Mutating a minibinder against a bacterial MarR family transcriptional regulator

Target, the MarR family regulator or possibly one domain of it: MKQMNELRIKRIYLSPEKDDGYRLLIDRLWPRGISKVKASLDEWDKTVAPSTVLRKWFGHEDEKFAEFERKYCSELDNNPDAAQFAQHVKNLLNASNVTLLYGAKNETCNQAVVLKAWILSK

Starting binder, 70 residues: SSNELFAMLIRLKIPIKKMIYEIVAKLQKRAIKKNKKKSKKEIEKEFDRILDFLLKIVDRIIERLSKLIQ

Backbone model:
């Protein structure tokens, strides 16, 4: 039987909902303009965020997204914390939905899209 | 199994933390509305500290339960 819990991504600025399940922030830096009370997090994991160098190089330039994806996947493949994070998310999915939260404005060209796909490939 | 135990503890933790966030949010709004001497920012900082403390207590309780029943 297939598991009914889902791994989702969501901008942190959208209102929390019950079916978000386990709410997990994956930005390196705290997103601007949102309080801890409003964020309503279950966990914040900075270790799987893109490196500062990679984030600054990307600069939210959509044209760079394909190369960003390749570089970020390389960082994740070489990061022992990312392997542990992927297993942690799979364990959480046995209990609830898991929603990876991010601050980036572009909902299709951001690190959460890449991280979700990377976790599911494992 | 340990996977089932982990899932049970997570299912316990999520609603407890959600309830804490909800209660703290309501109390913060009330404090901001009634307080005449402290700024909104000062009150928000006080409630952030209270929130962090409560969430850490929940984490420790869940951790202790995990150790007792593994």
């Amino acid at each position: 039987m297939k598991q009914m819990n889902e791994l989702r991504i969501k901008r942190i600025y959208l209102s929390p909902e019950k079916d978000d399940g386990y709410r997990l922030l994956i930005d390196r830096l705290w997103p601007r303009g949102i309080s801890k009370v409003k964020a309503s997090l279950d966990e914040w994991d900075k270790t799987v965020a893109p490196s500062t160098v990679l984030r600054k190089w990307f600069g939210h330039e959509d044209e760079k997204f394909a190369e960003f994806e390749r570089k970020y996947c390389s960082e994740l493949d070489n990061n022992p914390d990312a392997a542990q994070f992927a297993q942690h998310v799979k364990n959480l999915l046995n209990a609830s939905n898991v929603t990876l939260l991010y601050g980036a404005k572009n909902e299709t060209c951001n690190q959460a899209v890449v991280l979700k796909a990377w976790i599911l490939s494992k | 199994s340990s996977n089932e135990l982990f899932a049970m503890l997570i299912r316990l933790k999520i609603p407890i933390k959600k309830m804490i966030y909800e209660i703290v949010a309501k109390l913060q709004k009330r404090a901001i509305k009634k307080n005449k001497k402290k700024s909104k920012k000062e009150i928000e900082k006080e409630f952030d500290r209270i929130l962090d403390f409560l969430l850490k207590i929940v984490d420790r309780i869940i951790e202790r339960l995990s150790k007792l029943i593994q």

The binder's first helix lies across target Tyr22, a helical patch at Asn91, Leu92, Asn94 and Ala95, and the stretch from Val37 to Asp42. Its second helix meets target Lys36 and Val37. All structures and outcomes here come from computational prediction, and real binding may differ. Every mutation is in the binder, and each variant is compared with the current lead, initially the starting design.

1. Q: What follows from changing isoleucine 10 to phenylalanine and lysine 17 to asparagine? A: The variant is predicted to bind much worse. Ile10 nestles against target Tyr22, Leu92 and Ala95, while Lys17 hydrogen-bonds to the backbone of target Asp42. A ring may crowd the first spot and a short amide may fall short of the second, but no reliable complex emerges to show either.

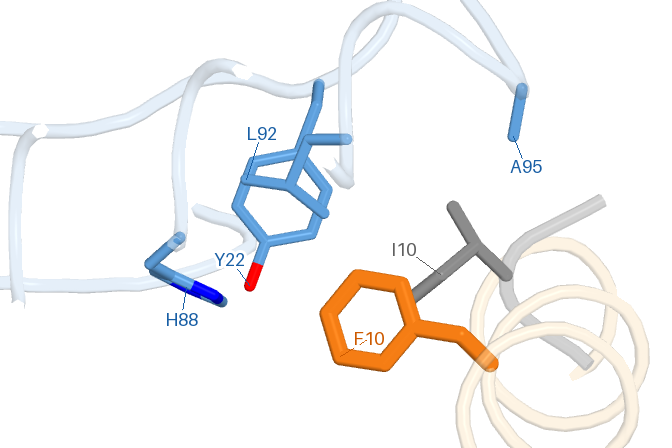
Isoleucine 10 to phenylalanine near target Tyr22, Leu92 and Ala95, with the old side chain gray, the new one orange and target residues blue. Dashes in these pictures mark polar contacts in a single prediction; the description keeps to bonds found in a majority of the models.

2. Q: How about alanine 7 to valine with leucine 51 to histidine? A: The calculation strongly disfavors the pair. Ala7 rests on target Ala95, and Leu51, in the second helix, on target Lys36 and Val37. The variant has no dependable placement, perhaps because valine needs more room or histidine is too polar.

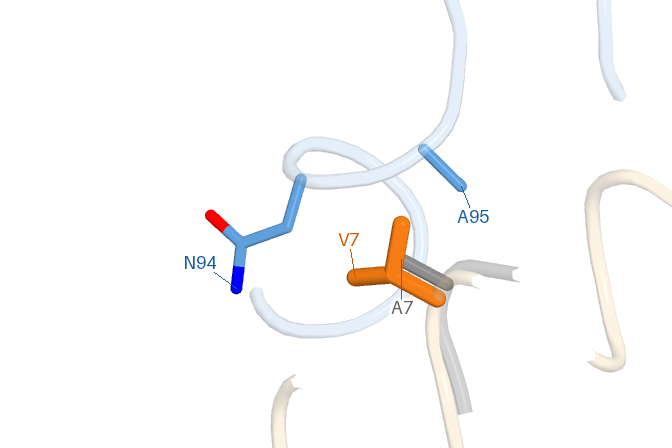
Alanine 7 to valine beside target Asn94 and Ala95.

3. Q: What do alanine 7 to glycine and arginine 11 to leucine do? A: They are predicted to be very harmful, leaving the binding position uncertain. Both original residues touch target Ala95, and Arg11 hydrogen-bonds to the backbone of target Asn94 and Ala95. Leucine's side chain cannot make such bonds, and glycine gives up a methyl group and tends to loosen helices.

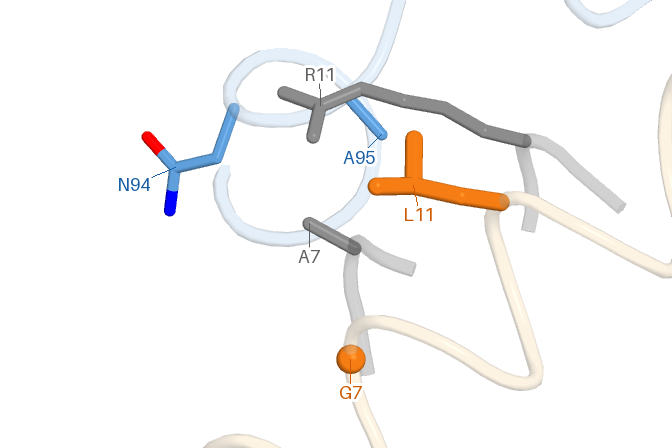
Arginine 11 to leucine and alanine 7 to glycine, with target Asn94 and Ala95.

4. Q: And phenylalanine 6 to histidine with alanine 7 to asparagine? A: Predicted binding weakens sharply, and no convincing complex forms. Phe6 lies against target Asn91 and Leu92, next to Ala7 on target Ala95. Both replacements add polar atoms that are presumably costly to bury beside leucine and alanine.

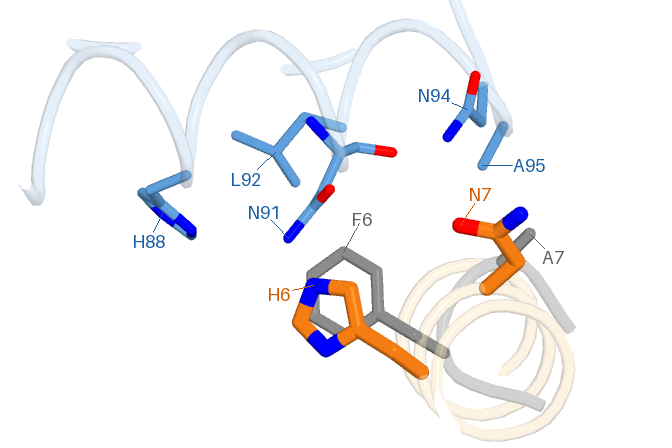
Phenylalanine 6 to histidine and alanine 7 to asparagine near target Asn91, Leu92 and Ala95.

5. Q: Further along the first helix, what of lysine 18 to glutamine and tyrosine 21 to serine? A: This variant is predicted to bind far worse and cannot be placed reliably. Binder Lys18 has no lasting contact, whereas Tyr21 covers target Val37, Ser40 and Leu41 and hydrogen-bonds to the Leu41 backbone. Losing that coverage is a plausible cause, though the mutations are not tested apart.

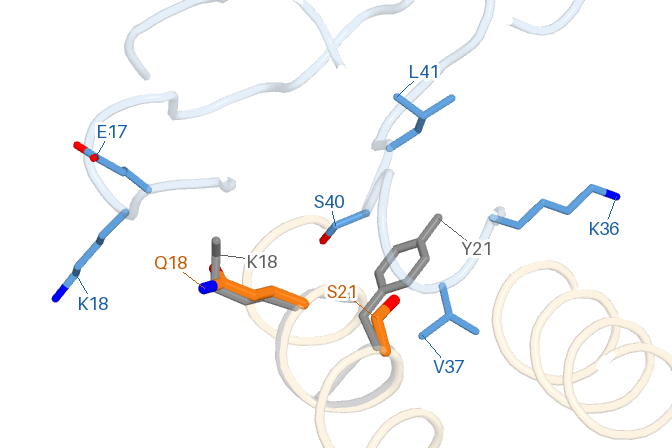
Tyrosine 21 to serine and lysine 18 to glutamine, overlaid on the lead's pose, with target Glu17, Lys18, Val37, Ser40 and Leu41.

6. Q: What happens with phenylalanine 6 to leucine and alanine 7 to leucine? A: They are heavily disfavored by the calculation, which finds no settled arrangement. Both positions remain hydrophobic, so greasiness alone seems insufficient. Leucine lacks the flat face that Phe6 offers target Asn91 and Leu92, and may overfill the space beside target Ala95.

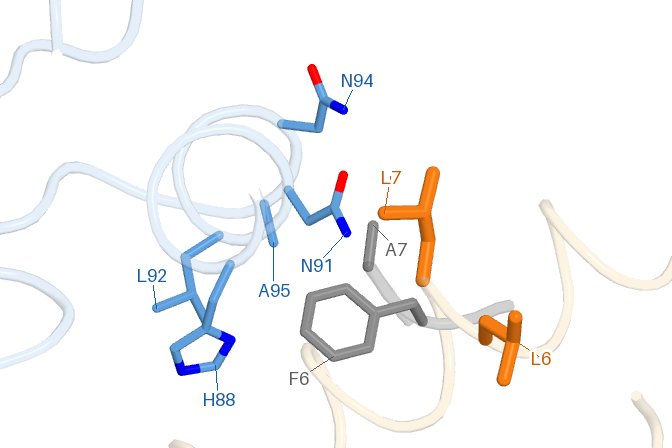
Alanine 7 to leucine and phenylalanine 6 to leucine near target Asn91, Leu92 and Ala95.

7. Q: Suppose we combine phenylalanine 6 to leucine, isoleucine 10 to valine and lysine 18 to histidine? A: The combination is predicted to be severely harmful. Binder Lys18 has no steady partner to lose, but Phe6 and Ile10 share target Leu92. Shrinking both could leave a gap there, although the modelled complex is too uncertain to confirm it.

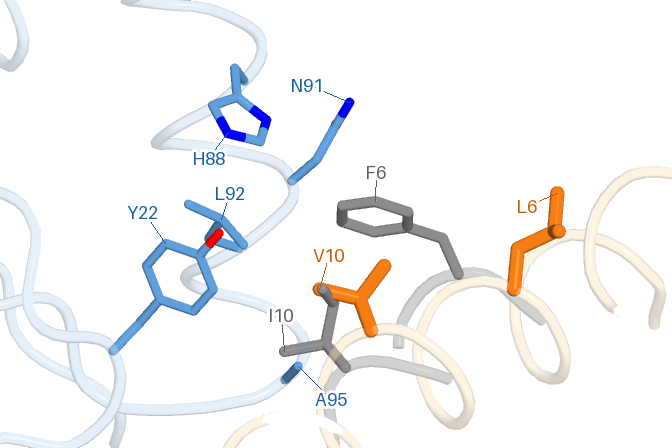
Isoleucine 10 to valine and phenylalanine 6 to leucine, overlaid on the lead's pose, with target Tyr22, Asn91, Leu92 and Ala95.

8. Q: How do isoleucine 14 to glutamate and aspartate 52 to asparagine fare? A: They are predicted to weaken binding greatly, with no trustworthy fit remaining. Ile14 leans on target Tyr22, and Asp52 forms a salt bridge with target Lys36. The variant puts charge at a hydrophobic contact and removes it from an ion pair, and either could contribute.

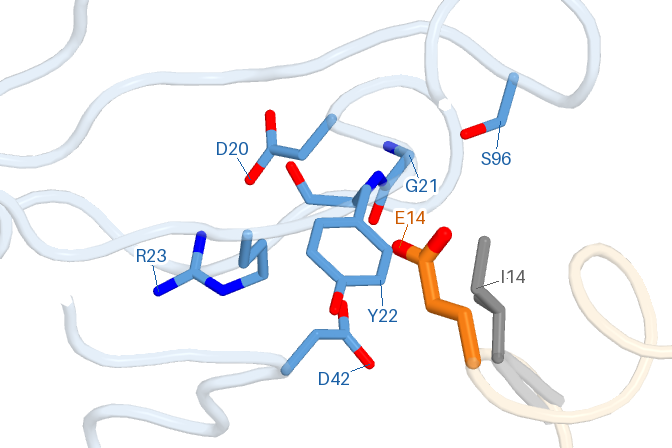
Isoleucine 14 to glutamate, overlaid on the lead's pose, with target Tyr22, Arg23 and Asp42.

9. Q: What about valine 24 to leucine and aspartate 52 to arginine? A: Binding is predicted to be much worse, and the binder has no clear resting place. Val24 only grazes target Val37, and leucine adds bulk there. Arginine replaces the negative partner of target Lys36 with a positive charge, which may repel it.

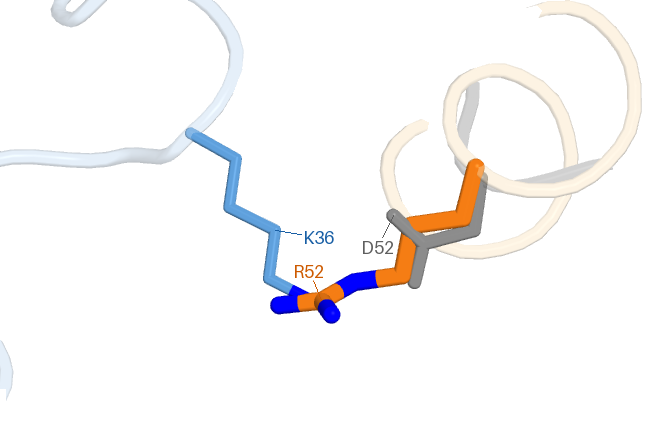
Aspartate 52 to arginine beside target Lys36.

10. Q: What comes of tyrosine 21 to leucine, leucine 51 to glutamine and aspartate 52 to leucine? A: The calculation disfavors them by a wide margin. Tyrosine's hydrogen bond to target Leu41, leucine's nonpolar contact with target Lys36 and Val37, and the salt bridge to Lys36 are all disturbed at once. With no credible complex, their shares cannot be separated.

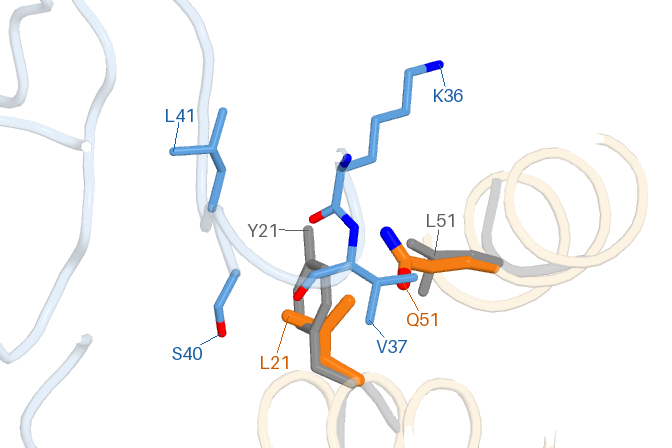
Tyrosine 21 to leucine and leucine 51 to glutamine, overlaid on the lead's pose, with target Lys36, Val37, Ser40 and Leu41.

11. Q: And phenylalanine 6 to serine with aspartate 52 to leucine? A: This variant is predicted to bind far worse, again without a definite placement. Serine is probably too small to cover target Asn91 and Leu92, and leucine cannot form an ion pair with target Lys36. The starting design remains the current lead.

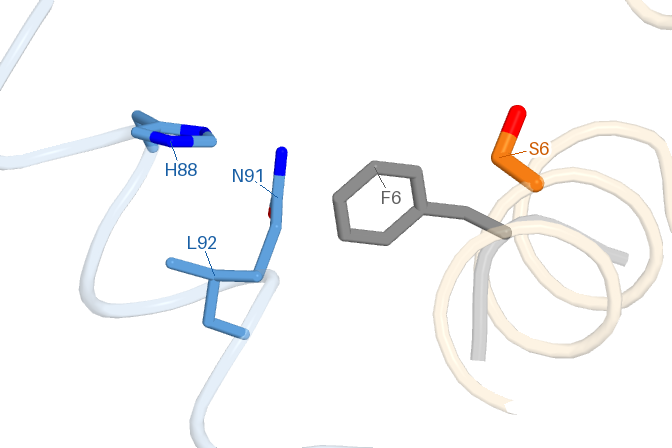
Phenylalanine 6 to serine near target His88, Asn91 and Leu92.

12. Q: What do alanine 25 to glycine and phenylalanine 47 to tyrosine bring? A: The variant is predicted to bind better and becomes the current lead. Position 25, in the first helix, just brushes target Val37 before and after, and position 47, in the second, makes no regular target contact either way. The contacts do not explain the gain.

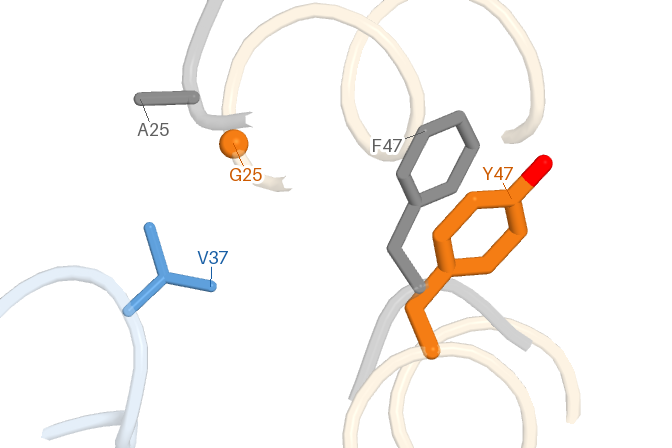
Alanine 25 to glycine and phenylalanine 47 to tyrosine, with target Val37.

13. Q: On this background, what of valine 24 to alanine and leucine 51 to phenylalanine? A: The pair is predicted to be harmless but no help, so it is not kept. Ala24 sits against target Val37, which valine only skimmed, while Phe51 loses leucine's hold on target Lys36 and Val37. Binder Lys13 gains packing and a hydrogen bond with target Tyr22, but Asp52 loses its salt bridge and binder Lys40 nears the like-charged target Lys38. Gains and losses may cancel.

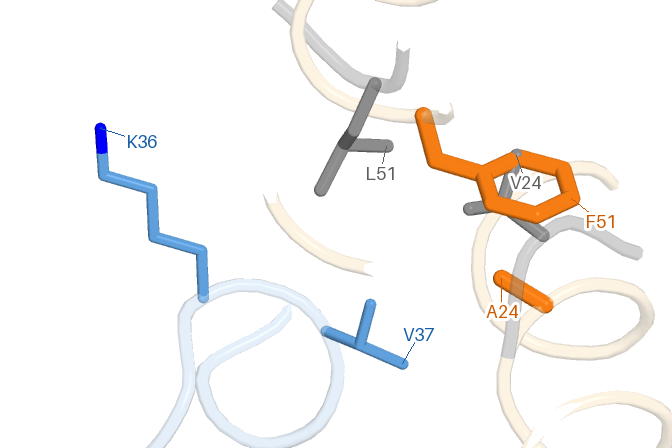
Leucine 51 to phenylalanine and valine 24 to alanine, with target Lys36 and Val37.

14. Q: How do lysine 13 to glutamate, isoleucine 14 to leucine and aspartate 48 to glutamate turn out? A: They are predicted to weaken binding drastically, and the placement becomes unreliable. In the current lead, Lys13 lightly touches target Tyr22, Ile14 presses on it, and Asp48 lies against target Lys36. The charge reversal, the altered branching or the longer acid could each be responsible.

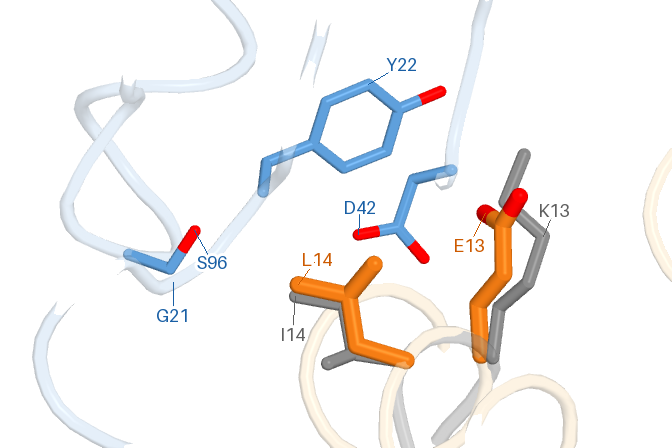
Isoleucine 14 to leucine and lysine 13 to glutamate, overlaid on the lead's pose, with target Gly21, Tyr22 and Asp42.

15. Q: What follows from lysine 18 to tryptophan and aspartate 59 to arginine? A: The calculation favors this variant, and both mutations pass into the current lead. Where lysine had no steady contact, Trp18 spreads over target Pro16, Glu17, Lys18 and Arg23, its broad ring suiting proline and the carbon stems of charged side chains. Binder Lys17 moves its hydrogen bond from the backbone of target Asp42 to that of Ser40, now resting on Asp42 and near the positive Arg23. Position 59 stays out of steady contact, so tryptophan is the likelier contributor, though it is not tested alone.

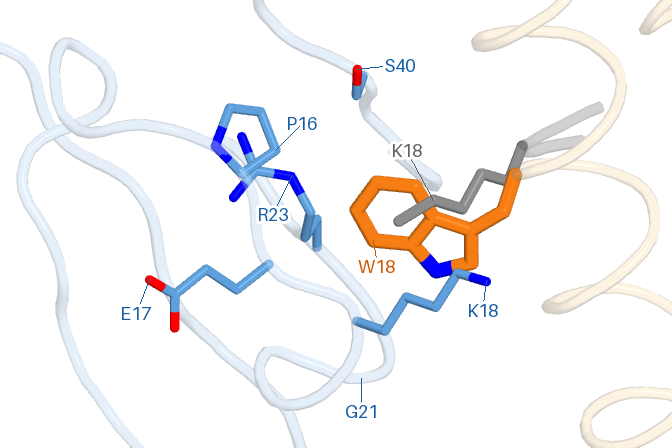
Lysine 18 to tryptophan with target Pro16, Glu17, Lys18 and Arg23.

16. Q: What about tyrosine 21 to threonine, glutamine 28 to methionine and leucine 51 to phenylalanine? A: Together they are predicted to be helpful, and all are kept. Thr21 gives up tyrosine's contacts with target Val37 and Leu41 but touches and hydrogen-bonds to target Ser40. Met28 offers target Val37 a less polar neighbor than glutamine, and Phe51 this time retains the contacts with target Lys36 and Val37. Binder Val24 settles on target Val37, Asp48 reaches target Ser35, and Lys17 shifts its packing from target Asp42 to Ser40. Serine and leucine at 21 appeared in much poorer variants, so a smaller residue may depend on its own shape and on such compensating contacts.

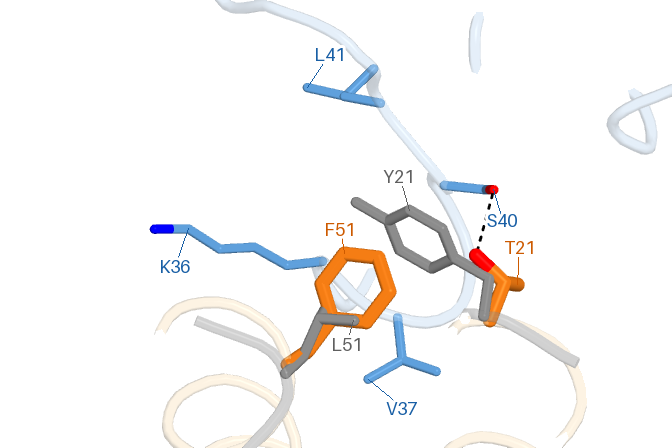
Tyrosine 21 to threonine and leucine 51 to phenylalanine, with target Lys36, Val37, Ser40 and Leu41.

Variant 16 is the best overall, with a confidently modelled interface and far better predicted binding than the start. It carries Trp18, Thr21, Gly25, Met28, Tyr47, Phe51 and Arg59.

Final binder: SSNELFAMLIRLKIPIKWMITEIVGKLMKRAIKKNKKKSKKEIEKEYDRIFDFLLKIVRRIIERLSKLIQ

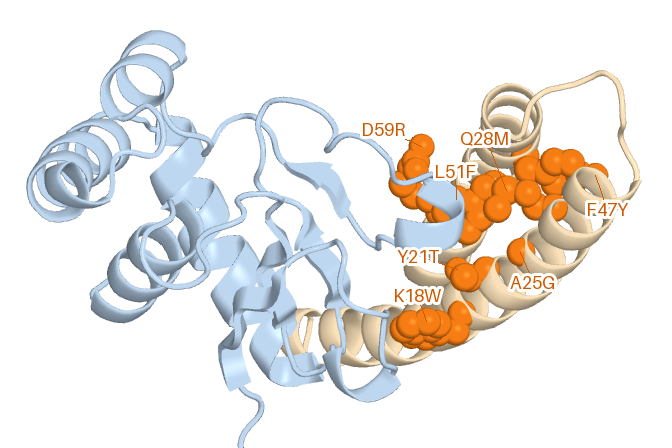
The whole final complex, with the target pale blue, the binder pale orange and side chains that differ from the start as orange spheres.

What does this target want? The predictions favor keeping the early first helix intact: aromatic Phe6 against target Asn91 and Leu92, small Ala7 against Ala95, and branched hydrophobic Ile10 and Ile14 on Tyr22. They also favor long donors, with Arg11 reaching the backbone of target Asn94 and Ala95, and Lys17 hydrogen-bonding to target Ser40 and forming a salt bridge with Asp42.

Beyond these, they favor a large aromatic at binder position 18 over target Pro16 to Lys18 and Arg23, a hydroxyl at 21 for target Ser40, and nonpolar side chains at 24, 28 and 51 around target Val37. The acidic binder residues Glu44, Asp48 and Asp52 line target Ser35 and Lys36. Asp48 hydrogen-bonds to the backbone of target Lys36 and Val37, and Asp52 pairs with Lys36, although variant 13 loses that bridge at no net predicted cost.

The predictions disfavor variants that resize the side chains at binder positions 6, 7 and 10, put polar groups at 6, 7, 14 or 51, or remove the acid at 52. Since every variant combines mutations, the advice for any single position remains an inference.